# Tuning an antibody against Cas2

The target is CRISPR-associated endoribonuclease Cas2 2 from Archaeoglobus fulgidus.

Target sequence: MVVIVYVIVAYDVNVERVNRVKKFLRRYLNWVQNSLFEGELSSADLEEVKMGLREIINEDEDMVVIYRFRSADAFKREVMGIEKGLGGEEVI

Starting antibody Fv, with heavy (HC) and light (LC) chains each numbered sequentially: VH: QVQLQESGPGLVKPSQTLSLTCSFSGFSFETNSVRVGWIRQPSGKGLEWLAHIFWDDDAEYNPSLKSRLTISKDTSKNQVSLKITSVTAADTAVYFCAHIIPTGSKNEYWGQGTLVTVSS VL: DIQMTQSTSSLSASVGDRVTITCRASQSIGDKLNWYQQKPGKAVKLLIYYTDQLQSGVPSRFSGSGSGTDYTLTISSLQQEDFATYFCQQYRSSTLTFGQGTKLEIK

All structures and binding effects here are computed rather than measured, so they may be mistaken.

## 1. HC S33Y + HC R35Y

Problem: In CDR-H1, HC S33 rests against target W31 and hydrogen-bonds to its backbone, while HC R35 bonds to the backbone of target R26. What happens when both become tyrosine?

Solution: The pair is expected to reduce affinity sharply, and no reliable binding pose emerges. The rings may be too bulky so near the target backbone, though neither is tested alone.

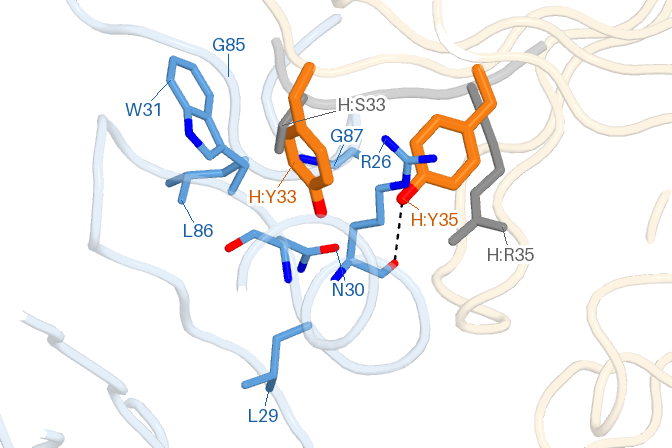
HC S33Y + HC R35Y near target R26, N30 and W31, with old side chains gray, new ones orange and target residues blue. Here and below, any dashes link polar atoms that lie close in one sampled model; a bond that most other predictions lack is treated as absent in the text.

## 2. HC G26Y + HC S33L

Problem: HC G26, also in CDR-H1, has no consistent target contact. How does tyrosine there combine with leucine at HC S33, beside target W31?

Solution: Affinity is expected to fall steeply, and the complex cannot be modelled with confidence. Losing the serine's hydrogen bond may matter, as may replacing a flexible glycine.

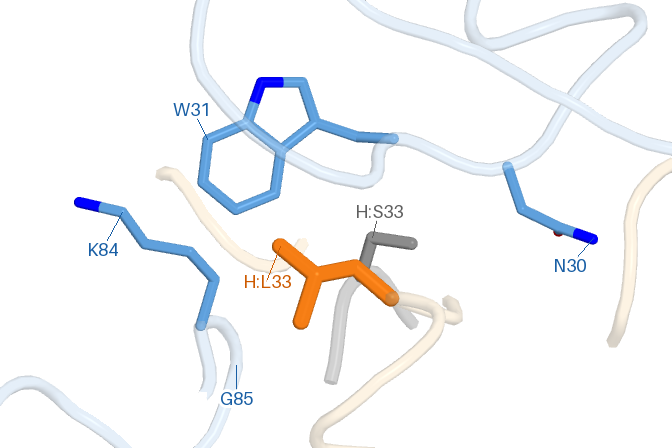
HC S33L with target N30, W31, K84 and G85.

## 3. LC D31L

Problem: LC D31 in CDR-L1 contacts target V2 and hydrogen-bonds to target S42, but sits near the like-charged target D45. What does leucine do here?

Solution: This mutation is expected to reduce affinity greatly, leaving the pose uncertain. The aspartate's polar contact may be worth more than relief from charge repulsion.

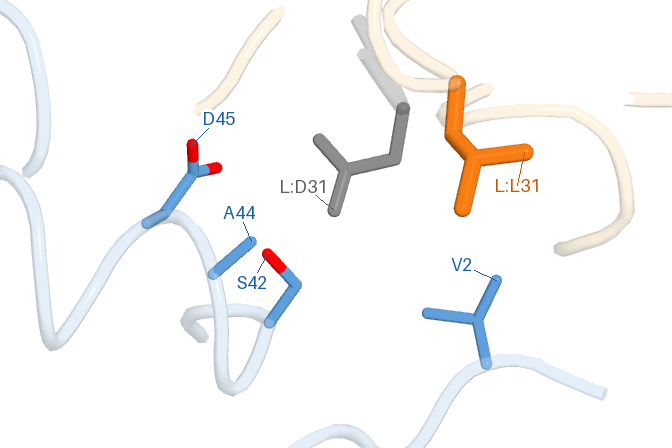
LC D31L with target V2, S42, A44 and D45.

## 4. HC E30S + LC D52I

Problem: HC E30 in CDR-H1 has no steady partner, whereas LC D52 in CDR-L2 lies against target M1 and V2, bonding to the latter's backbone. What if both acids go?

Solution: A large loss of affinity is expected, with no dependable pose. Isoleucine's side chain cannot hydrogen-bond, a plausible cause, although the HC mutation may contribute.

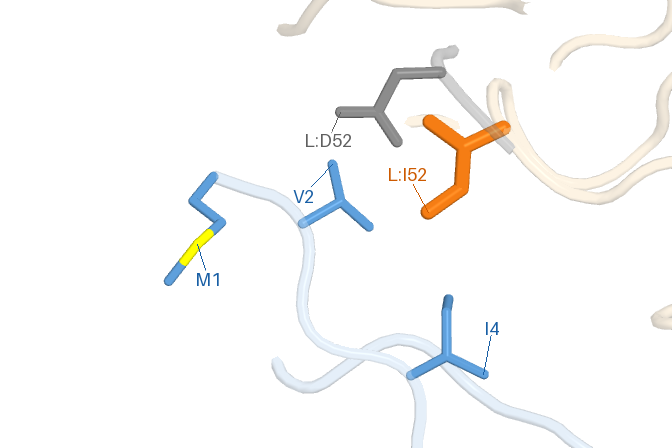
LC D52I with target M1, V2 and I4.

## 5. HC R35D + HC F54E

Problem: HC R35 bonds to the backbone of target R26, and HC F54 in CDR-H2 leans on that arginine. How do two acids fare instead?

Solution: They are expected to reduce affinity substantially. Both form salt bridges with target R26, and HC E54 also reaches target K23. However, the pose shifts, breaking backbone hydrogen bonds from HC T31 to target G85 and HC S33 to target W31. The new charge pairs apparently cannot compensate.

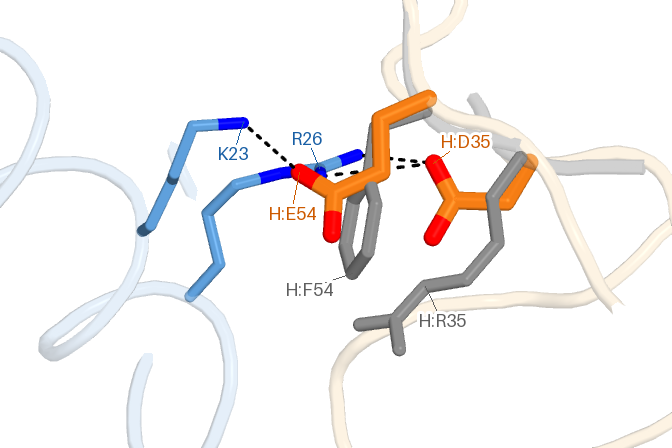
HC R35D + HC F54E with target K23 and R26, the old binder overlaid on the new pose.

## 6. HC G26M + LC R92Y

Problem: HC G26 lacks a regular partner, while LC R92 in CDR-L3 forms a salt bridge with target E48. What do methionine and tyrosine bring?

Solution: Reduced affinity is expected. HC M26 only grazes target I92, and LC Y92 finds no lasting contact. The lost salt bridge is the likeliest cost, though LC D31 also loses its bond to target S42.

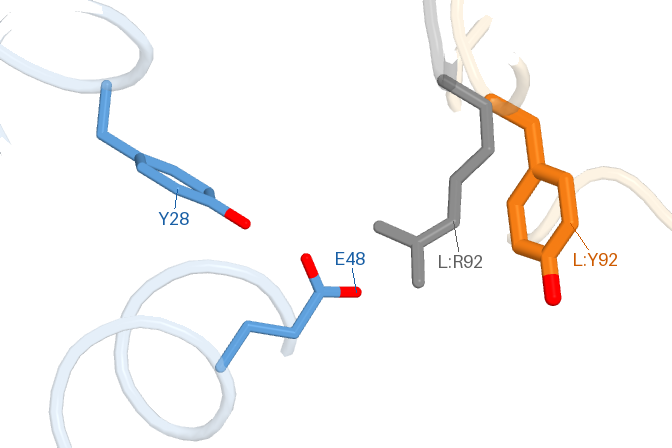
LC R92Y with target Y28 and E48.

## 7. HC N32M + LC Y49H

Problem: HC N32 in CDR-H1 brushes target G85, and the framework residue LC Y49 hydrogen-bonds to target E40. What follows from changing both?

Solution: The mutant is expected to lose much of its affinity, and its placement is unclear. The shorter histidine might not reach target E40, but the methionine could equally be responsible.

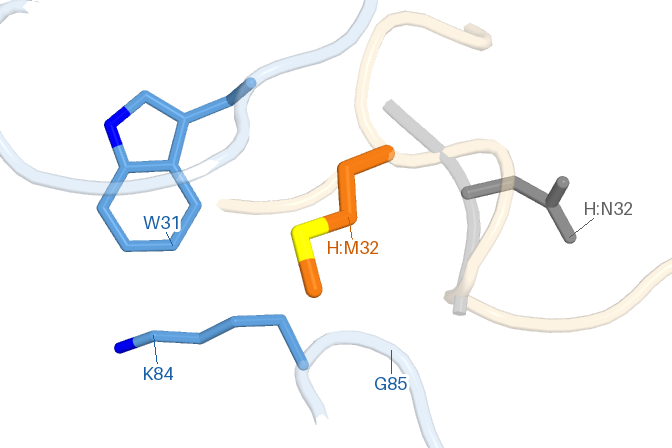
HC N32M with target W31, K84 and G85, the old binder overlaid on the new pose.

## 8. HC F54E + HC D58M

Problem: In CDR-H2, HC F54 and HC D58 both lie against target R26, and the aspartate forms salt bridges with target K23 and R26. What if the negative charge changes places?

Solution: The move is expected to reduce affinity. HC E54 pairs with target R26, while HC M58 keeps only packing against target K23 and R26. HC D56 loses its bridge to target K22, and HC S33 its bond to target W31. The position of the charge seems to matter.

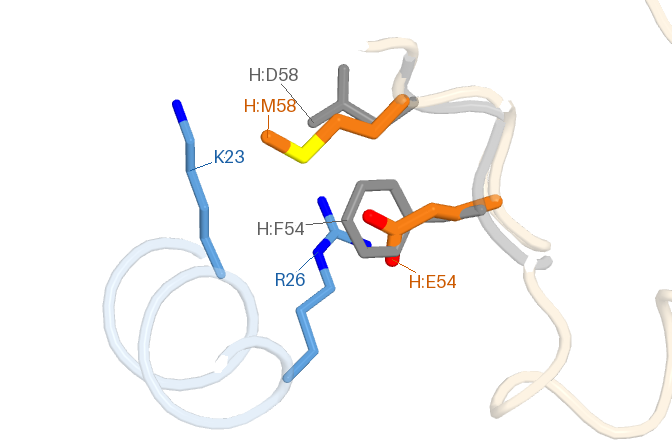
HC F54E + HC D58M with target K23 and R26.

## 9. HC E60D + LC Y91R

Problem: HC E60 in CDR-H2 just skims target R26 and R27, and LC Y91 in CDR-L3 has no stable target contact. What do a shorter acid and an arginine change?

Solution: Together they are expected to enhance affinity, and this mutant replaces the starting design as the current lead. HC D60 forms a salt bridge with target R27, perhaps because the shorter side chain positions its charge better. LC R91 has no steady partner, but could help indirectly.

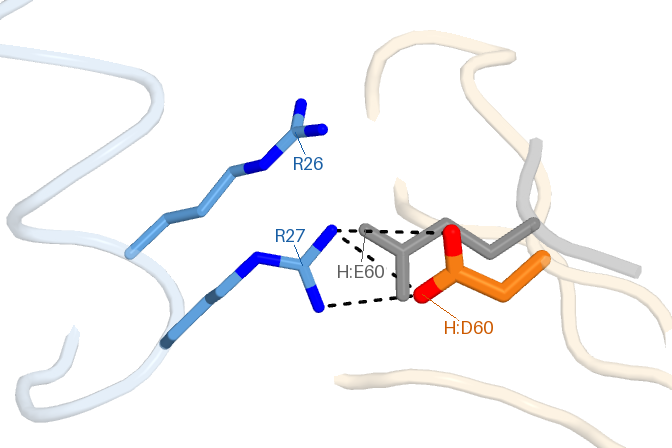
HC E60D with target R26 and R27.

## 10. HC S33G + HC G104A

Problem: HC S33 packs and hydrogen-bonds at target W31, while HC G104 in CDR-H3 hardly reaches target E40. What if the first shrinks and the second grows?

Solution: Affinity is expected to stay about level, so the current lead stands. HC G33 nearly loses touch with target W31, but HC A104 packs against target E40, and CDR-H1 gains contacts with target I82 and L86. Gains and losses may cancel.

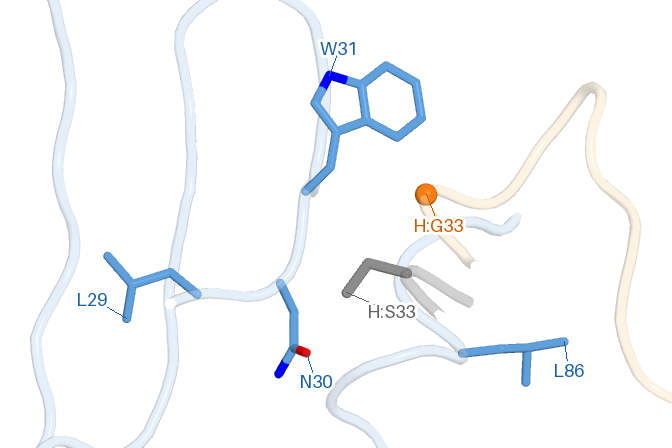
HC S33G with target L29, N30, W31 and L86.

## 11. HC D56H + LC S94W

Problem: HC D56 in CDR-H2 forms salt bridges with target K22 and R26, and LC S94 in CDR-L3 lightly touches target R27. How do aromatic replacements compare?

Solution: These mutations are expected to reduce affinity. HC H56 settles against target W31 and LC W94 against target K23 and R27, but the pose moves, and HC S33 and HC W55 leave target W31. The new packing probably cannot replace the salt bridges.

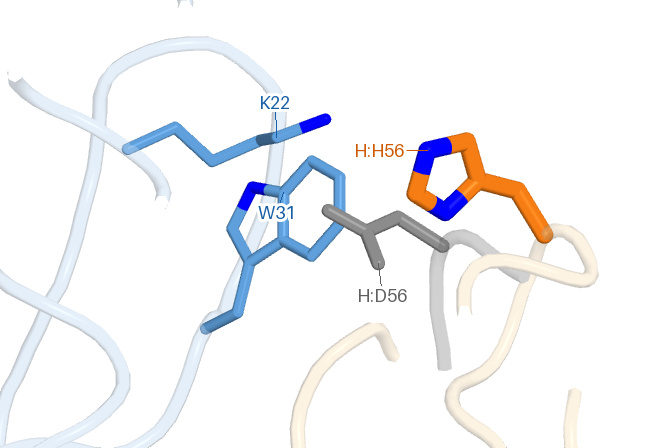
HC D56H with target K22 and W31, the old binder overlaid on the new pose.

## 12. LC Y50D

Problem: LC Y50 in CDR-L2 nestles among target I4, L41, S42 and D45, hydrogen-bonding to the last and to the backbone of target S42. What does aspartate do there?

Solution: A severe drop in affinity is expected, and no trustworthy pose remains. Aspartate likely forfeits the ring's packing while putting negative charge near target D45.

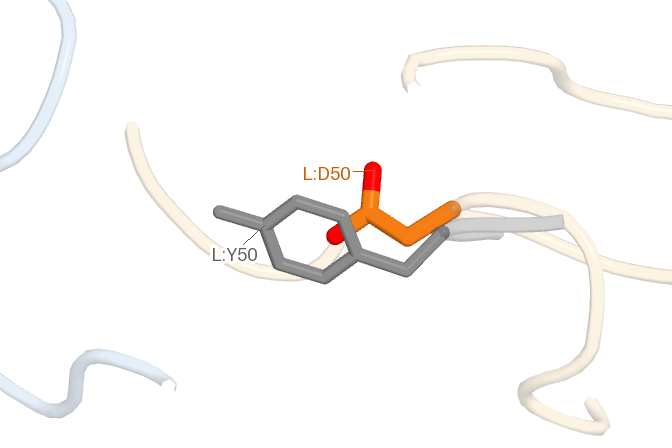
LC Y50D, the old binder overlaid on the new pose, with no target residue near enough to draw.

## 13. LC Q53S

Problem: LC Q53 in CDR-L2 rests on target I4. How does the smaller serine fare?

Solution: It is expected to reduce affinity. LC S53 scarcely reaches target I4, and LC K32 loses its salt bridge with target E48. Despite new CDR-H1 contacts with target L86 and V91, side-chain length appears important here.

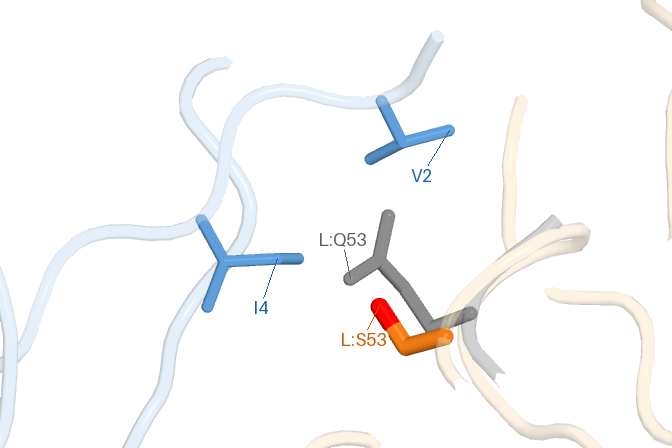
LC Q53S with target V2 and I4.

## 14. LC D52R

Problem: LC D52 contacts target M1 and V2 and hydrogen-bonds to the valine's backbone. What does reversing its charge do?

Solution: Affinity is expected to plunge. LC R52 makes only glancing contact with target V2, the pose shifts, and LC D31 lets go of target V2 and S42. A long, positive side chain seems unable to fill the aspartate's role as a hydrogen-bond acceptor.

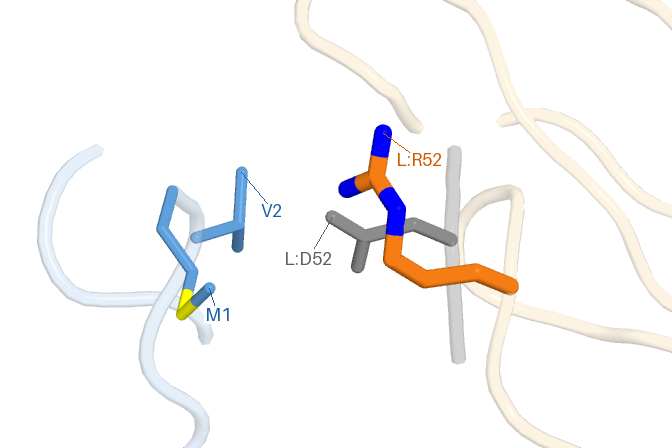
LC D52R with target M1 and V2.

## 15. HC W55Y + HC D56Y

Problem: In CDR-H2, HC W55 lies against target R26 and W31, while HC D56 pairs with target K22 and R26. What comes of two tyrosines?

Solution: Lower affinity is expected. In a shifted pose, HC Y55 meets target G87, and HC Y56 bonds to the backbone of target G87, G88 and E89. These contacts with a probably flexible tail may be a poor trade for salt bridges.

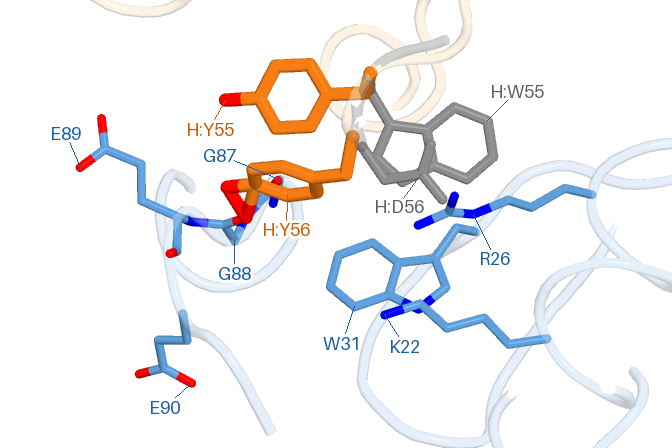
HC W55Y + HC D56Y with target K22, R26, W31 and G87 to E90.

## 16. LC D52E

Problem: LC D52 packs against target M1 and V2 and bonds to the latter's backbone. What if the acid grows by one carbon?

Solution: Even this is expected to reduce affinity. LC E52 keeps the same contacts, so they do not explain the result. Farther away, HC W55 loses its packing with target W31 and HC D58 with target R26, though other contacts form.

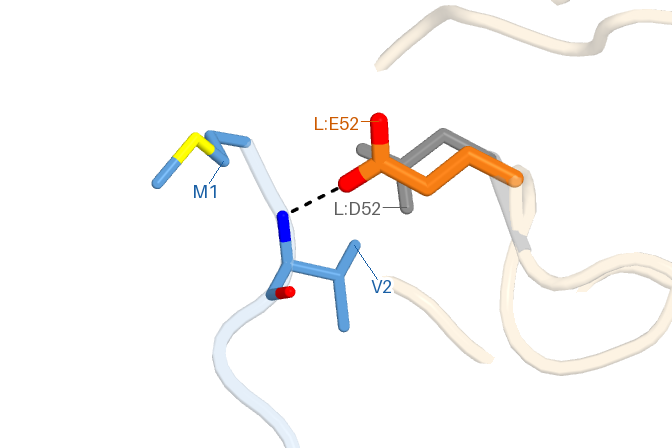
LC D52E with target M1 and V2.

## 17. HC W55Y + LC T51Y

Problem: HC W55 sits against target R26 and W31, and LC T51 in CDR-L2 only brushes target V2. How does tyrosine at each site perform?

Solution: Enhanced affinity is expected, making this mutant the current lead. LC Y51 packs against target V2, while HC Y55 has no steady contact. The pose shifts: HC N32 meets target W31 and HC S33 bonds to the backbone of target L29, although HC D56 releases target K22. The smaller HC ring may let CDR-H1 settle better.

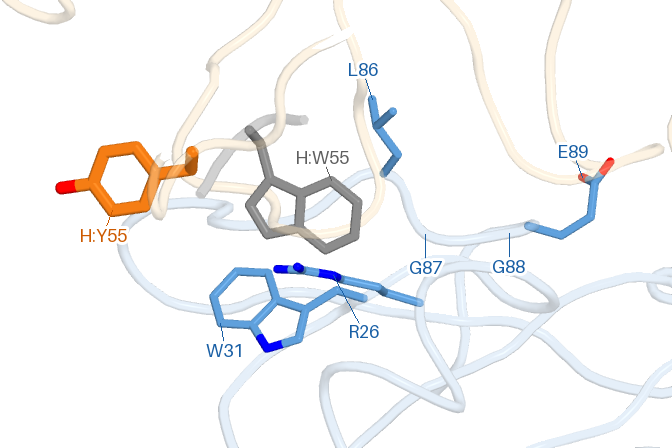
HC W55Y with target R26, W31 and L86 to E89.

## 18. LC Y51T

Problem: LC Y51 now lies against target V2. What happens when threonine returns?

Solution: The reversal is expected to enhance affinity slightly and is carried forward. LC T51 hardly touches target V2, but LC D31 regains packing there, and LC Y49 packs against target E40. This points to HC W55Y as the source of the previous gain.

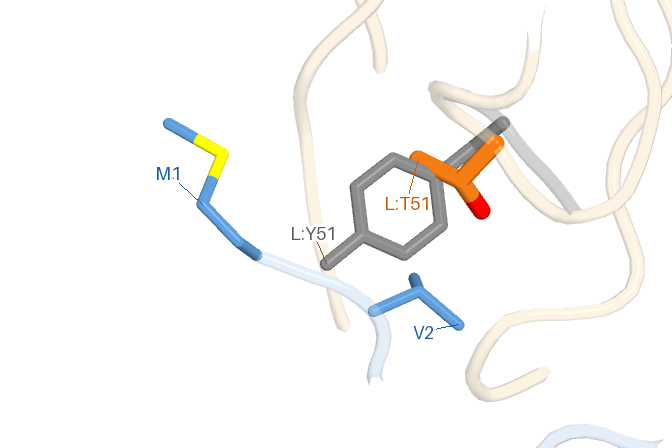
LC Y51T with target M1 and V2.

## 19. HC S33G + HC G104A

Problem: HC S33 now packs against target R26 and N30 and bonds to the backbone of target L29 and W31. HC G104 still grazes target E40. How does this pair behave in the current lead?

Solution: This time it is expected to reduce affinity sharply, and is not kept. HC A104 contacts target E40 and L41, but HC G33 only skims target W31. The pose shifts, separating HC S105 from target N30 and LC K32 from target E48. The serine seems to have become more important after HC W55Y.

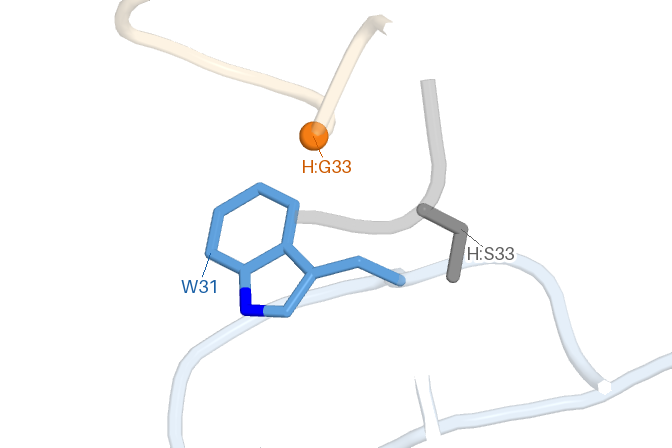
HC S33G with target W31, the old binder overlaid on the new pose.

## What this target wants

The best design is mutant 18, carrying HC W55Y + HC E60D + LC Y91R, with far better predicted affinity than the start.

Final sequence: VH: QVQLQESGPGLVKPSQTLSLTCSFSGFSFETNSVRVGWIRQPSGKGLEWLAHIFYDDDADYNPSLKSRLTISKDTSKNQVSLKITSVTAADTAVYFCAHIIPTGSKNEYWGQGTLVTVSS VL: DIQMTQSTSSLSASVGDRVTITCRASQSIGDKLNWYQQKPGKAVKLLIYYTDQLQSGVPSRFSGSGSGTDYTLTISSLQQEDFATYFCQQRRSSTLTFGQGTKLEIK

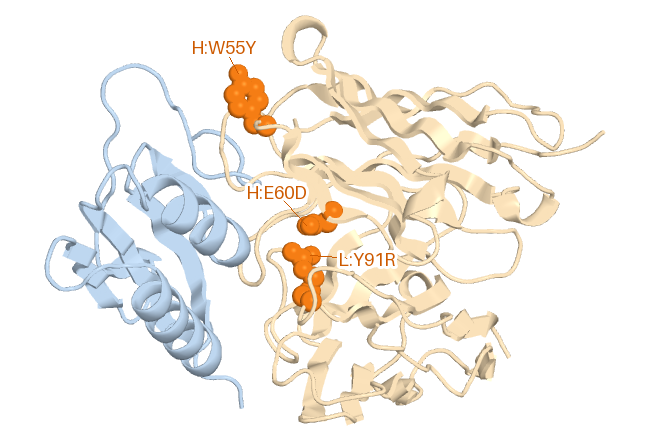
The final complex, with the target pale blue, the binder pale orange and side chains that differ from the start as orange spheres.

The predictions favor well-placed charges facing two helices. On the basic one, target R26 pairs with HC D56 and HC D58, and target R27 with HC D60. On the acidic one, LC K32 pairs with target D45 and E48, and LC R92 joins it at the latter.

Around the target's N-terminus, they favor an aromatic hydrogen-bonder at LC Y50, short acids at LC D31 and LC D52, and enough length at LC Q53 to reach target I4. LC Y49 offers a hydroxyl to target E40. Near target W31, the preferred combination is a small, polar HC S33 with tyrosine rather than tryptophan at HC position 55.

The predictions argue against bulk at HC S33, against lengthening LC D52 or reversing its charge, and against trading established salt bridges for packing. Extra contacts with the target's C-terminal tail often accompany weaker predicted binding, so they are a poor guide on their own.